# Editing a minibinder against an Oceanospirillales toxin

The target is a toxin from Oceanospirillales, or possibly one domain of it: MQPAFVLTKKAKSDLLSIARYTSKQWGKAQRNLYLQQLDETFHTLAKHPDSGSPSDHVRTDYKKFPQGSHIIYYRIKPKGGVSIVRILHKSMDVNLQIELTRCEQ

The starting design is an 84-residue minibinder: QNSPESRRLRARAMRLFRANPELFERFKTFIRERVQADFGGRFLNIFTSDMDEMSDEETLTLIAAILELFDEEQLEALLEYLTQ

The predicted pose of the binder on its target:
């Protein structure tokens, strides 16, 4: 039995950083709403993996999907489901962050 | 969150977890039953769902990261839960 989605080590770190940032900046209520939206988006991507856009200028096998202030970068797994690779703020330098992930995966 | 009291409570909790890995399962129960609503319903499940497949050291690192999200009330409730 295979999980619907998995997060890479880097994506889990991204998510914890988002949780800390939103808690500090927005308070618990807004953090909780945002975290719930992210979780629901992960489930949506697992059910509809083609919902994202190609991210070919970064990597040919990545797709991207916006959620709030962030972009979710993911891959469709060969045996089904999705692998969430990174969750990066829209203002971040995507090429640098993705290249570092490429080397560490 | 970063108060001296929060840091002391987190350190105490981490000492308990390091000495008593059997408490990892109680931590998962605490998360599910007492604090999950405070984190968007099921958000923490993303992290706790594969703890059974993780080494003790990986689990301790994860717990430490989750505890940085807890406020003092949640840290006090956790310590009370773990020591009962």
């Amino acid at each position: 039995m295979q999980p619907a989605f998995v997060l890479t080590k880097k994506a889990k770190s991204d998510l914890l950083s988002i949780a800390r940032y939103t808690s500090k900046q927005w308070g618990k209520a807004q953090r909780n709403l945002y975290l719930q939206q992210l979780d629901e988006t992960f489930h949506t991507l697992a059910k509809h993996p083609d919902s994202g856009s190609p991210s070919d200028h970064v990597r040919t096998d990545y797709k991207k999907f916006p959620q709030g202030s962030h972009i979710i970068y993911y891959r469709i797994k060969p045996k089904g489901g999705v692998s969430i690779v990174r969750i990066l703020h829209k203002s971040m330098d995507v090429n640098l962050q993705i290249e570092l992930t490429r080397c560490e995966q | 969150q970063n108060s001296p009291e929060s840091r002391r409570l987190r350190a105490r909790a981490m000492r308990l977890f390091r000495a008593n890995p059997e408490l990892f399962e109680r931590f998962k129960t605490f998360i599910r039953e007492r604090v999950q609503a405070d984190f968007g319903g099921r958000f923490l499940n993303i992290f706790t769902s594969d703890m059974d497949e993780m080494s003790d050291e990986e689990t301790l690192t994860l717990i430490a990261a989750i505890l940085e999200l807890f406020d003092e009330e949640q840290l006090e409730a956790l310590l009370e839960y773990l020591t009962q």

The site is mostly helical. On the target, Leu15, Leu16, Ala19 and Leu35 form a hydrophobic patch among basic residues such as Lys12, Arg20, Lys28 and Arg31, with a strand to one side.

The binder's helix 3 sets Phe43 and Phe47 on that patch and Ile46 against the strand, while its Asp50 pairs with target Lys12. Binder helix 4 supplies Leu69, helix 2 supplies Asp38, and the loops add Phe39 and Asp71. All structures and outcomes here are computed predictions, with nothing measured at the bench. Each step edits the baseline, meaning the best binder so far, and is compared with it.

## Helix 4 against the target's Leu16 to Arg20

Step 1 is L69R, a large predicted loss. In the baseline, binder Leu69 rests against target Ala19 and Arg20. With arginine there, the calculation cannot place the binder reliably, so there are no new contacts to read. A plausible cause is that a compact hydrophobic group gives way to a long, positive one, right beside a target arginine.

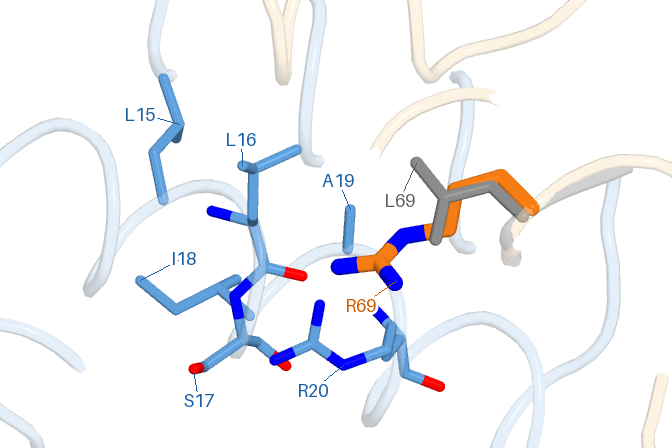
L69R overlaid on the baseline pose near target Leu16, Ala19 and Arg20, with the old side chain in gray, the new one in orange and target residues in blue. Throughout, dashed lines are the polar contacts of just the one model drawn; a bond that most other predictions lack is treated as absent in the text.

Step 2, L69Y, gives a far poorer predicted binder. Again no trustworthy pose replaces the leucine's fit against target Ala19 and Arg20. Tyrosine is uncharged, so repulsion cannot account for both results. Size and shape probably matter at this spot too.

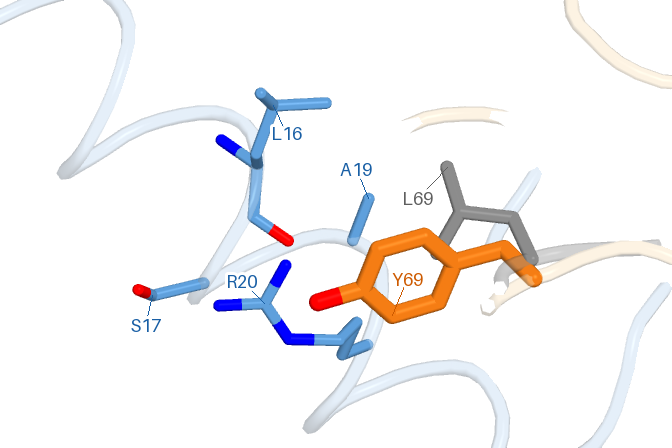
L69Y overlaid on the baseline pose, with target Leu16, Ser17, Ala19 and Arg20.

Step 3 combines A65L+E68S, and predicted affinity falls. Binder Ala65 and Glu68 only graze target Leu16 and Arg20, respectively, and the new leucine and serine sit more firmly against those same partners. Closer contact therefore does not explain the result. Removing an acid beside the target's arginine may cost something, as may the added bulk at position 65, but the two effects cannot be separated.

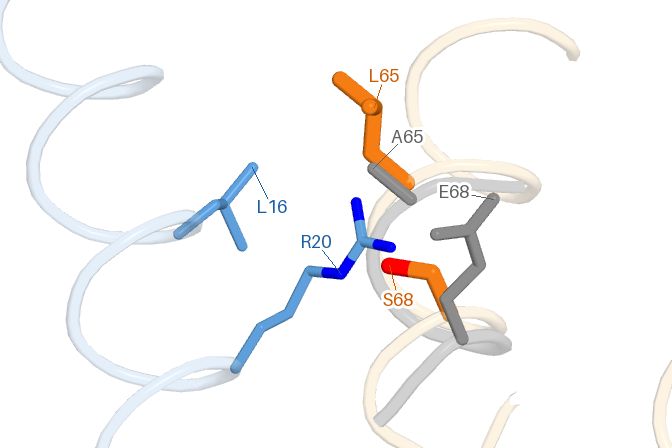
A65L+E68S beside target Leu16 and Arg20.

## The loops and the charged rim

Step 4, F70L, leaves predicted affinity about where it was. Neither side chain at this loop position keeps a contact with the target. Elsewhere, binder Asp38 gains a salt bridge to target Lys28, and binder Glu68 settles against target Arg20 and pairs with its charge. Exposed salt bridges often give little net benefit, since both partners are already comfortable in water. The starting design remains the baseline.

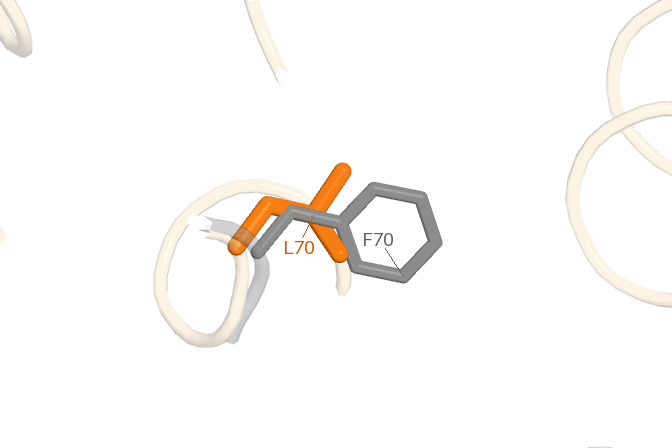
F70L, with no target residue near enough to draw.

Step 5 is S3T, and the calculation is indifferent to it. The position lies in a loop at the binder's N-terminus, where neither serine nor the similar threonine engages the target. The edit is not kept.

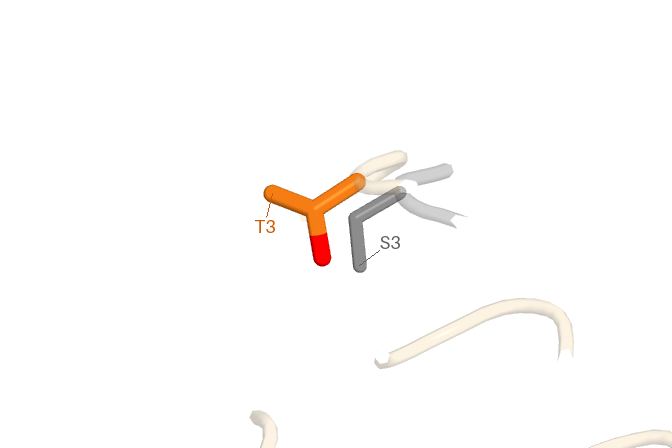
S3T, with no target residue in range.

Step 6, D71A, is disfavored by the calculation. Binder Asp71, in the loop after helix 4, forms a salt bridge with target Lys28. Alanine has no charge to offer, and the variant's placement becomes uncertain. This suggests that the acid helps to locate the binder along the basic rim of the site.

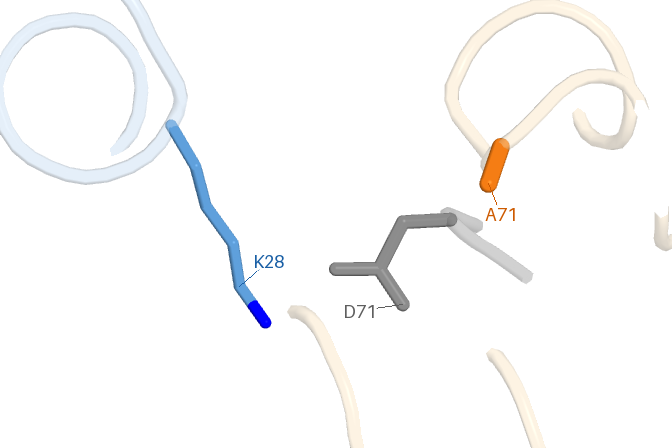
D71A next to target Lys28.

Step 7 pairs D38I+E68K, for a predicted loss. In the baseline, binder Asp38 makes backbone hydrogen bonds with target Arg31 and Asn32, while binder Glu68 brushes target Arg20. The variant has no dependable pose. Removing one acid and reversing the charge of another seems a poor match for so positive a surface, though either edit could be responsible.

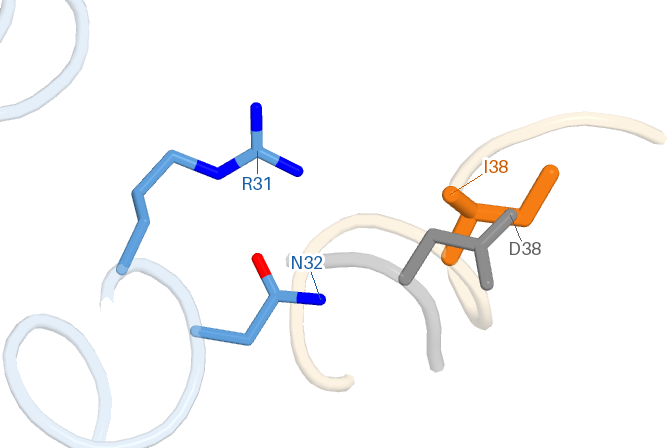
D38I with target Arg31 and Asn32.

Step 8, A65Y+D71E, makes a poorer predicted binder. Where binder Ala65 hardly reaches target Leu16, tyrosine lies against both that residue and target Ser13. Binder Glu71 preserves the salt bridge to target Lys28, so the contacts show no obvious cause. Both enlargements of position 65 have now accompanied a loss, which hints at crowding, but each comes with a second edit.

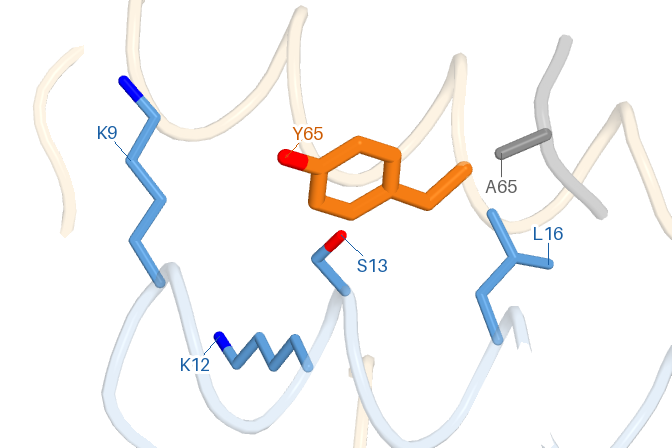
A65Y among target Lys9, Lys12, Ser13 and Leu16.

## The strand edge and the hydrophobic patch

Step 9 is I46R+F70L, and predicted affinity rises. Binder Ile46, on helix 3, touches target Leu7. Arginine instead lies against target Phe5 and forms a salt bridge with target Asp39. That chemistry suits a mixed edge, because arginine can cover an aromatic surface while its charged tip reaches an acid.

Binder Leu70 still makes no lasting target contact. The salt bridges seen in step 4 return, and binder Phe39 picks up target Leu35. Since F70L alone makes no clear difference, I46R is the likely source of the gain, although it is only tested alongside Leu70. Both edits enter the baseline.

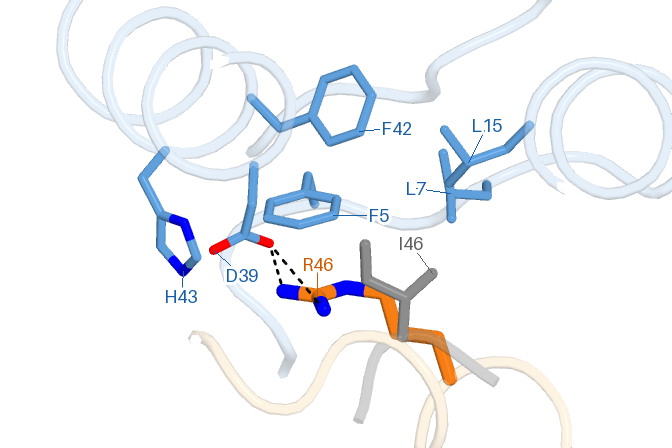
I46R with target residues including Phe5, Leu7, Asp39 and His43.

Step 10, G41I+L62E, is disfavored by the calculation. Binder Gly41 has no settled partner, and isoleucine there only skims target Arg31 and Asn32. On helix 4, binder Glu62 presses against target Leu16, which the old leucine hardly reaches.

The binder also shifts on the target. Its Asp38 gains a salt bridge to target Arg31 and exchanges its backbone hydrogen bond with target Asn32 for another hydrogen bond to that residue. Its Phe39 moves from target Arg31 to Gln36, and its Arg46 leaves target Phe5. Losing a flexible glycine or putting a charge against a hydrophobic residue could each be the cause.

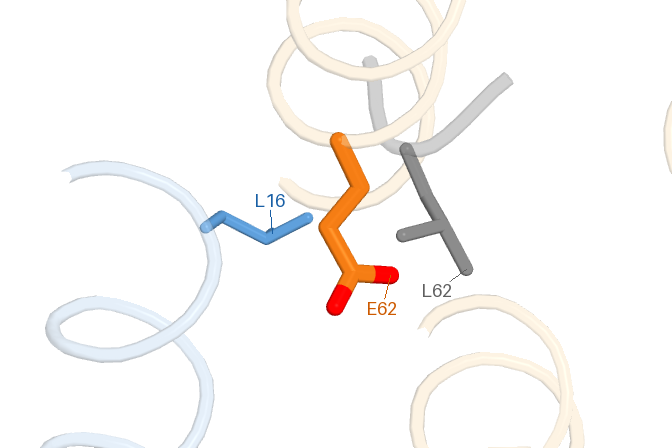
L62E beside target Leu16.

Step 11 tries L69F, and predicted affinity falls sharply. In this baseline, binder Leu69 contacts target Ala19 and Arg20 and has a backbone hydrogen bond to target Arg31. Phenylalanine touches all of them but lacks the hydrogen bond, while binder Arg42 gains a salt bridge to target Asp39. Those changes hardly explain so large a drop. Taken with the arginine and tyrosine results, it suggests that leucine's size and branched shape matter more than hydrophobicity alone.

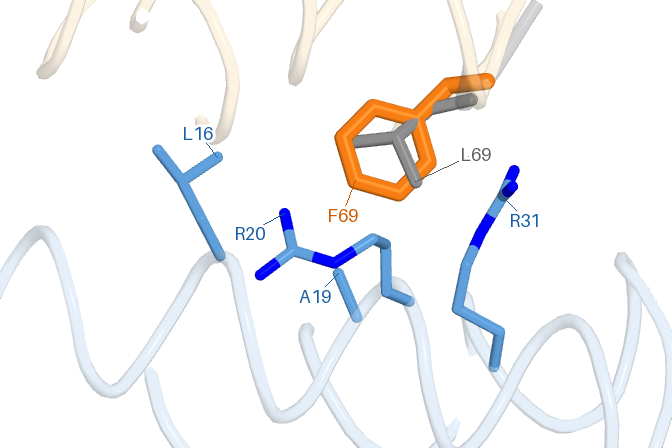
L69F against target Leu16, Ala19, Arg20 and Arg31.

Step 12, F43Y+L69E, brings a large predicted loss. Binder Phe43 normally sits among target Leu15, Ala19 and Leu35, with binder Leu69 covering target Ala19 and Arg20. The variant cannot be placed with confidence. Both edits bring polar groups to a greasy surface, where shedding water is probably costly. Every other replacement of Leu69 does badly by itself, so this says little about F43Y.

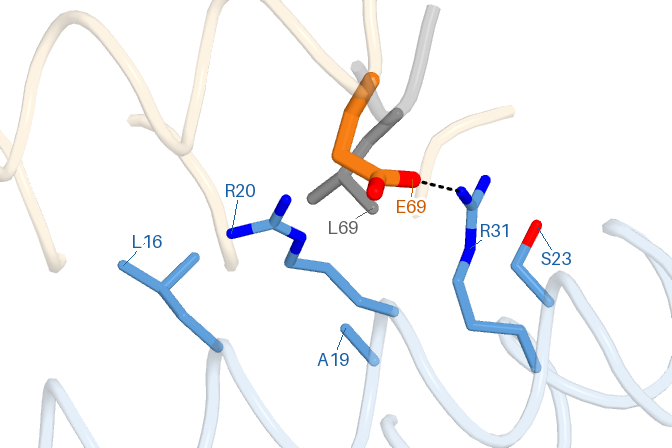
L69E near target Leu16, Ala19, Arg20, Ser23 and Arg31.

## From helix 2 through helix 3

Step 13 is D38N+D50M, which the calculation strongly disfavors. Binder Asp38 now leans on target Lys28, forms a salt bridge with it and has a backbone hydrogen bond to target Asn32. Binder Asp50 pairs with target Lys12. With both acids made neutral, no reliable pose emerges. Charge pairing on either side of the hydrophobic patch probably helps to orient the binder, though the share belonging to each acid is unknown.

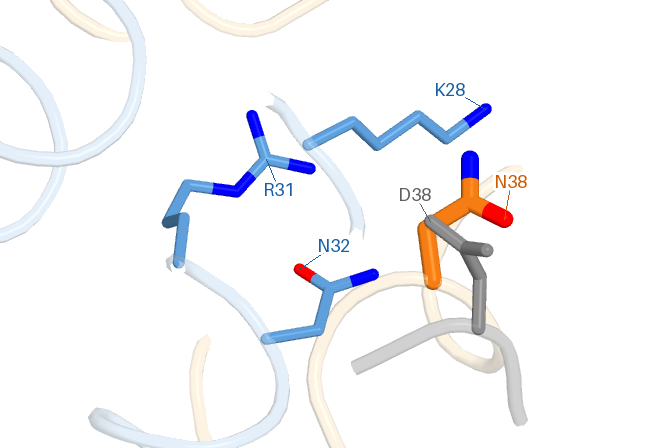
D38N with target Lys28, Arg31 and Asn32.

Step 14, F39H, yields a poorer predicted binder. From the loop after helix 2, binder Phe39 lies against target Arg31 and Leu35. Histidine contacts target Gln36 instead, and the neighboring binder Asp38 loses its backbone hydrogen bond to target Asn32. The smaller, more polar ring seems less able to hold this loop in place.

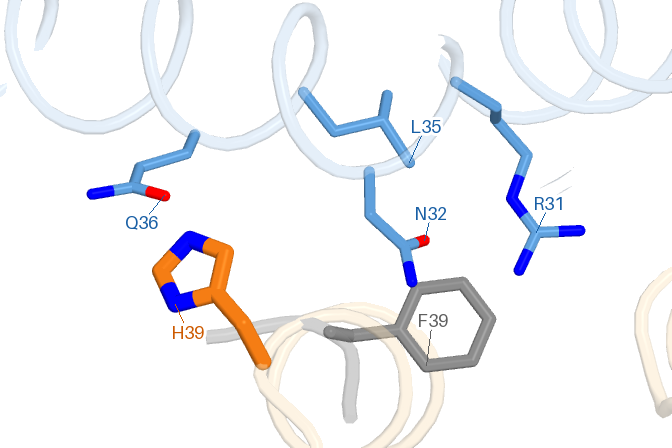
F39H among target Arg31, Asn32, Leu35 and Gln36.

Step 15 is F47V, a predicted gain. Binder Phe47 touches target Lys12, Leu15 and Leu16, and valine keeps the leucines while releasing the lysine. Target Lys12 now hydrogen bonds with binder Ser49, binder Phe43 extends to target Leu16, and binder Gly41 gains a backbone hydrogen bond to target Gln36. In exchange, binder Phe39 loses target Leu35, and binder Leu69 loses its backbone bond to target Arg31.

One reading is that the large ring props helix 3 slightly out of position, and a smaller hydrophobic group lets its neighbors settle. F47V joins I46R+F70L in the baseline.

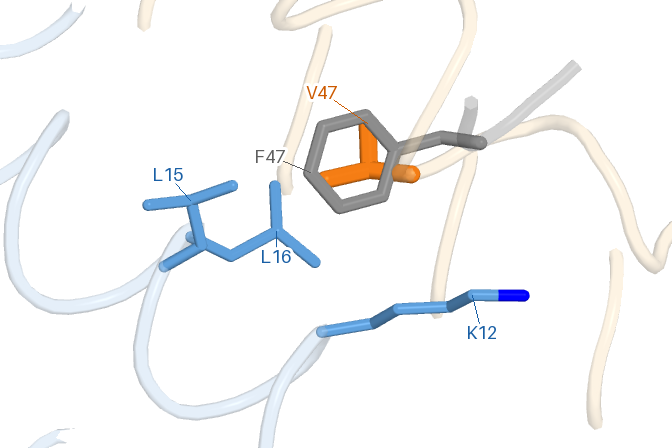
F47V against target Lys12, Leu15 and Leu16.

## The margins of the interface and beyond

Step 16, T61E, makes no appreciable difference to predicted affinity. Although it belongs to helix 4, binder position 61 has no persistent target contact as either threonine or glutamate. The added acid finds no partner on the target, and the baseline stays as it is.

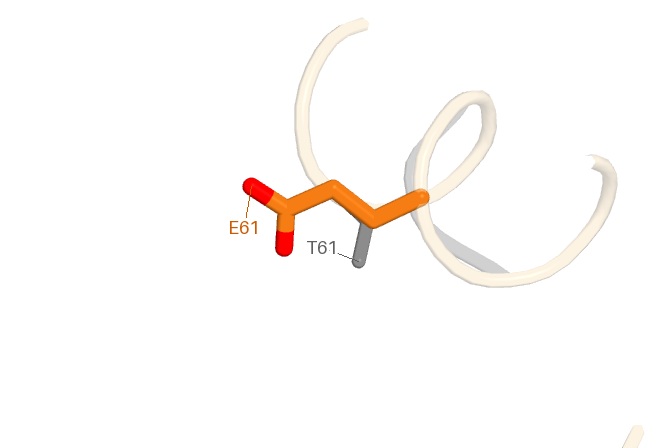
T61E, with no target residue close enough to show.

Step 17 is G41Y, and predicted affinity falls. The backbone hydrogen bond between binder Gly41 and target Gln36 disappears, and tyrosine finds nothing steady in its place. Binder Glu58 gains a salt bridge to target Lys9 and binder Glu68 rests against target Arg20, but these evidently do not compensate. Glycine may allow a loop shape that larger residues resist, which would also fit the result with G41I in step 10.

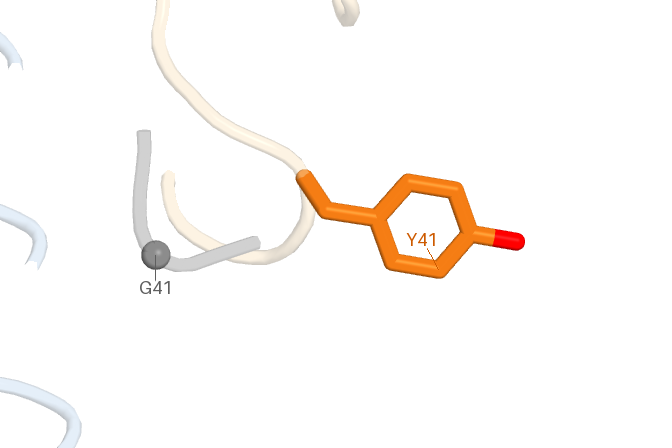
G41Y, with the old binder overlaid on the new pose and no target residue near enough to draw.

Step 18, S6M, is neither favored nor disfavored by the calculation. Binder position 6 is on helix 1, and neither serine nor methionine there holds a contact with the target. The edit is left out.

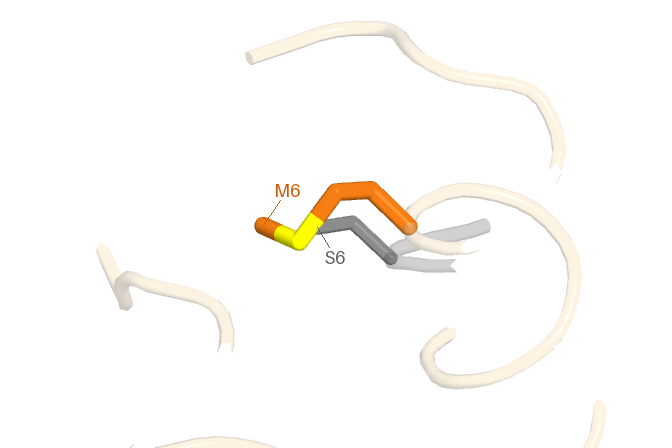
S6M, with no target residue within drawing range.

## What this target wants from a binder

The best design overall is the baseline from step 15, carrying I46R+F47V+F70L. It is a far better predicted binder than the start, and its interface is modelled with confidence.

Its sequence is: QNSPESRRLRARAMRLFRANPELFERFKTFIRERVQADFGGRFLNRVTSDMDEMSDEETLTLIAAILELLDEEQLEALLEYLTQ

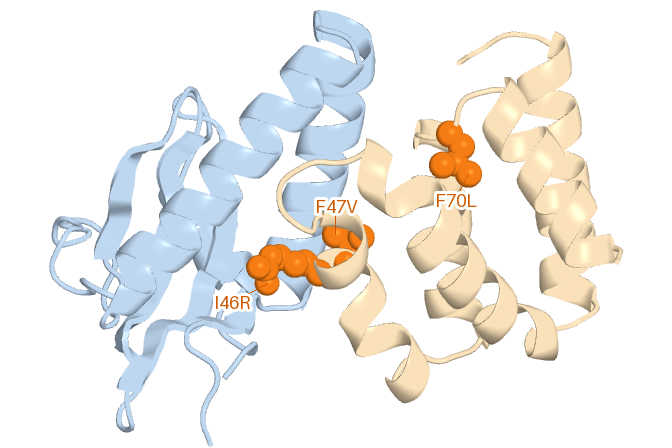
The whole final complex, with the target in pale blue, the binder in pale orange and the side chains that differ from the start as orange spheres.

The predictions favor a closely fitted hydrophobic center over target Leu15, Leu16, Ala19 and Leu35. Binder Phe43 spans that patch, valine is preferred to phenylalanine at position 47, and leucine is preferred at 69 to everything else tried. At the strand edge, they favor arginine at binder position 46, where it can meet both target Phe5 and Asp39.

Around the center, they favor keeping acids opposite the target's bases: binder Asp38 and Asp71 for target Lys28, binder Asp50 for target Lys12, and binder Glu68 for target Arg20. Of these acids, only Asp71 is tested alone. The binder loop before helix 3 does best with Phe39 against target Arg31 and glycine at 41, with backbone hydrogen bonds running from binder Gly40 and Gly41 to target Asn32 and Gln36, respectively.

The predictions argue against rings or charges at binder position 69, histidine at 39, bulk at 41 and stripping acids from the rim, and more tentatively against enlarging Ala65. Single edits at positions that do not touch the target change little. Extra contacts alone are a poor guide to predicted affinity here, so aim for hydrophobic side chains sized to the patch, with complementary charges around it.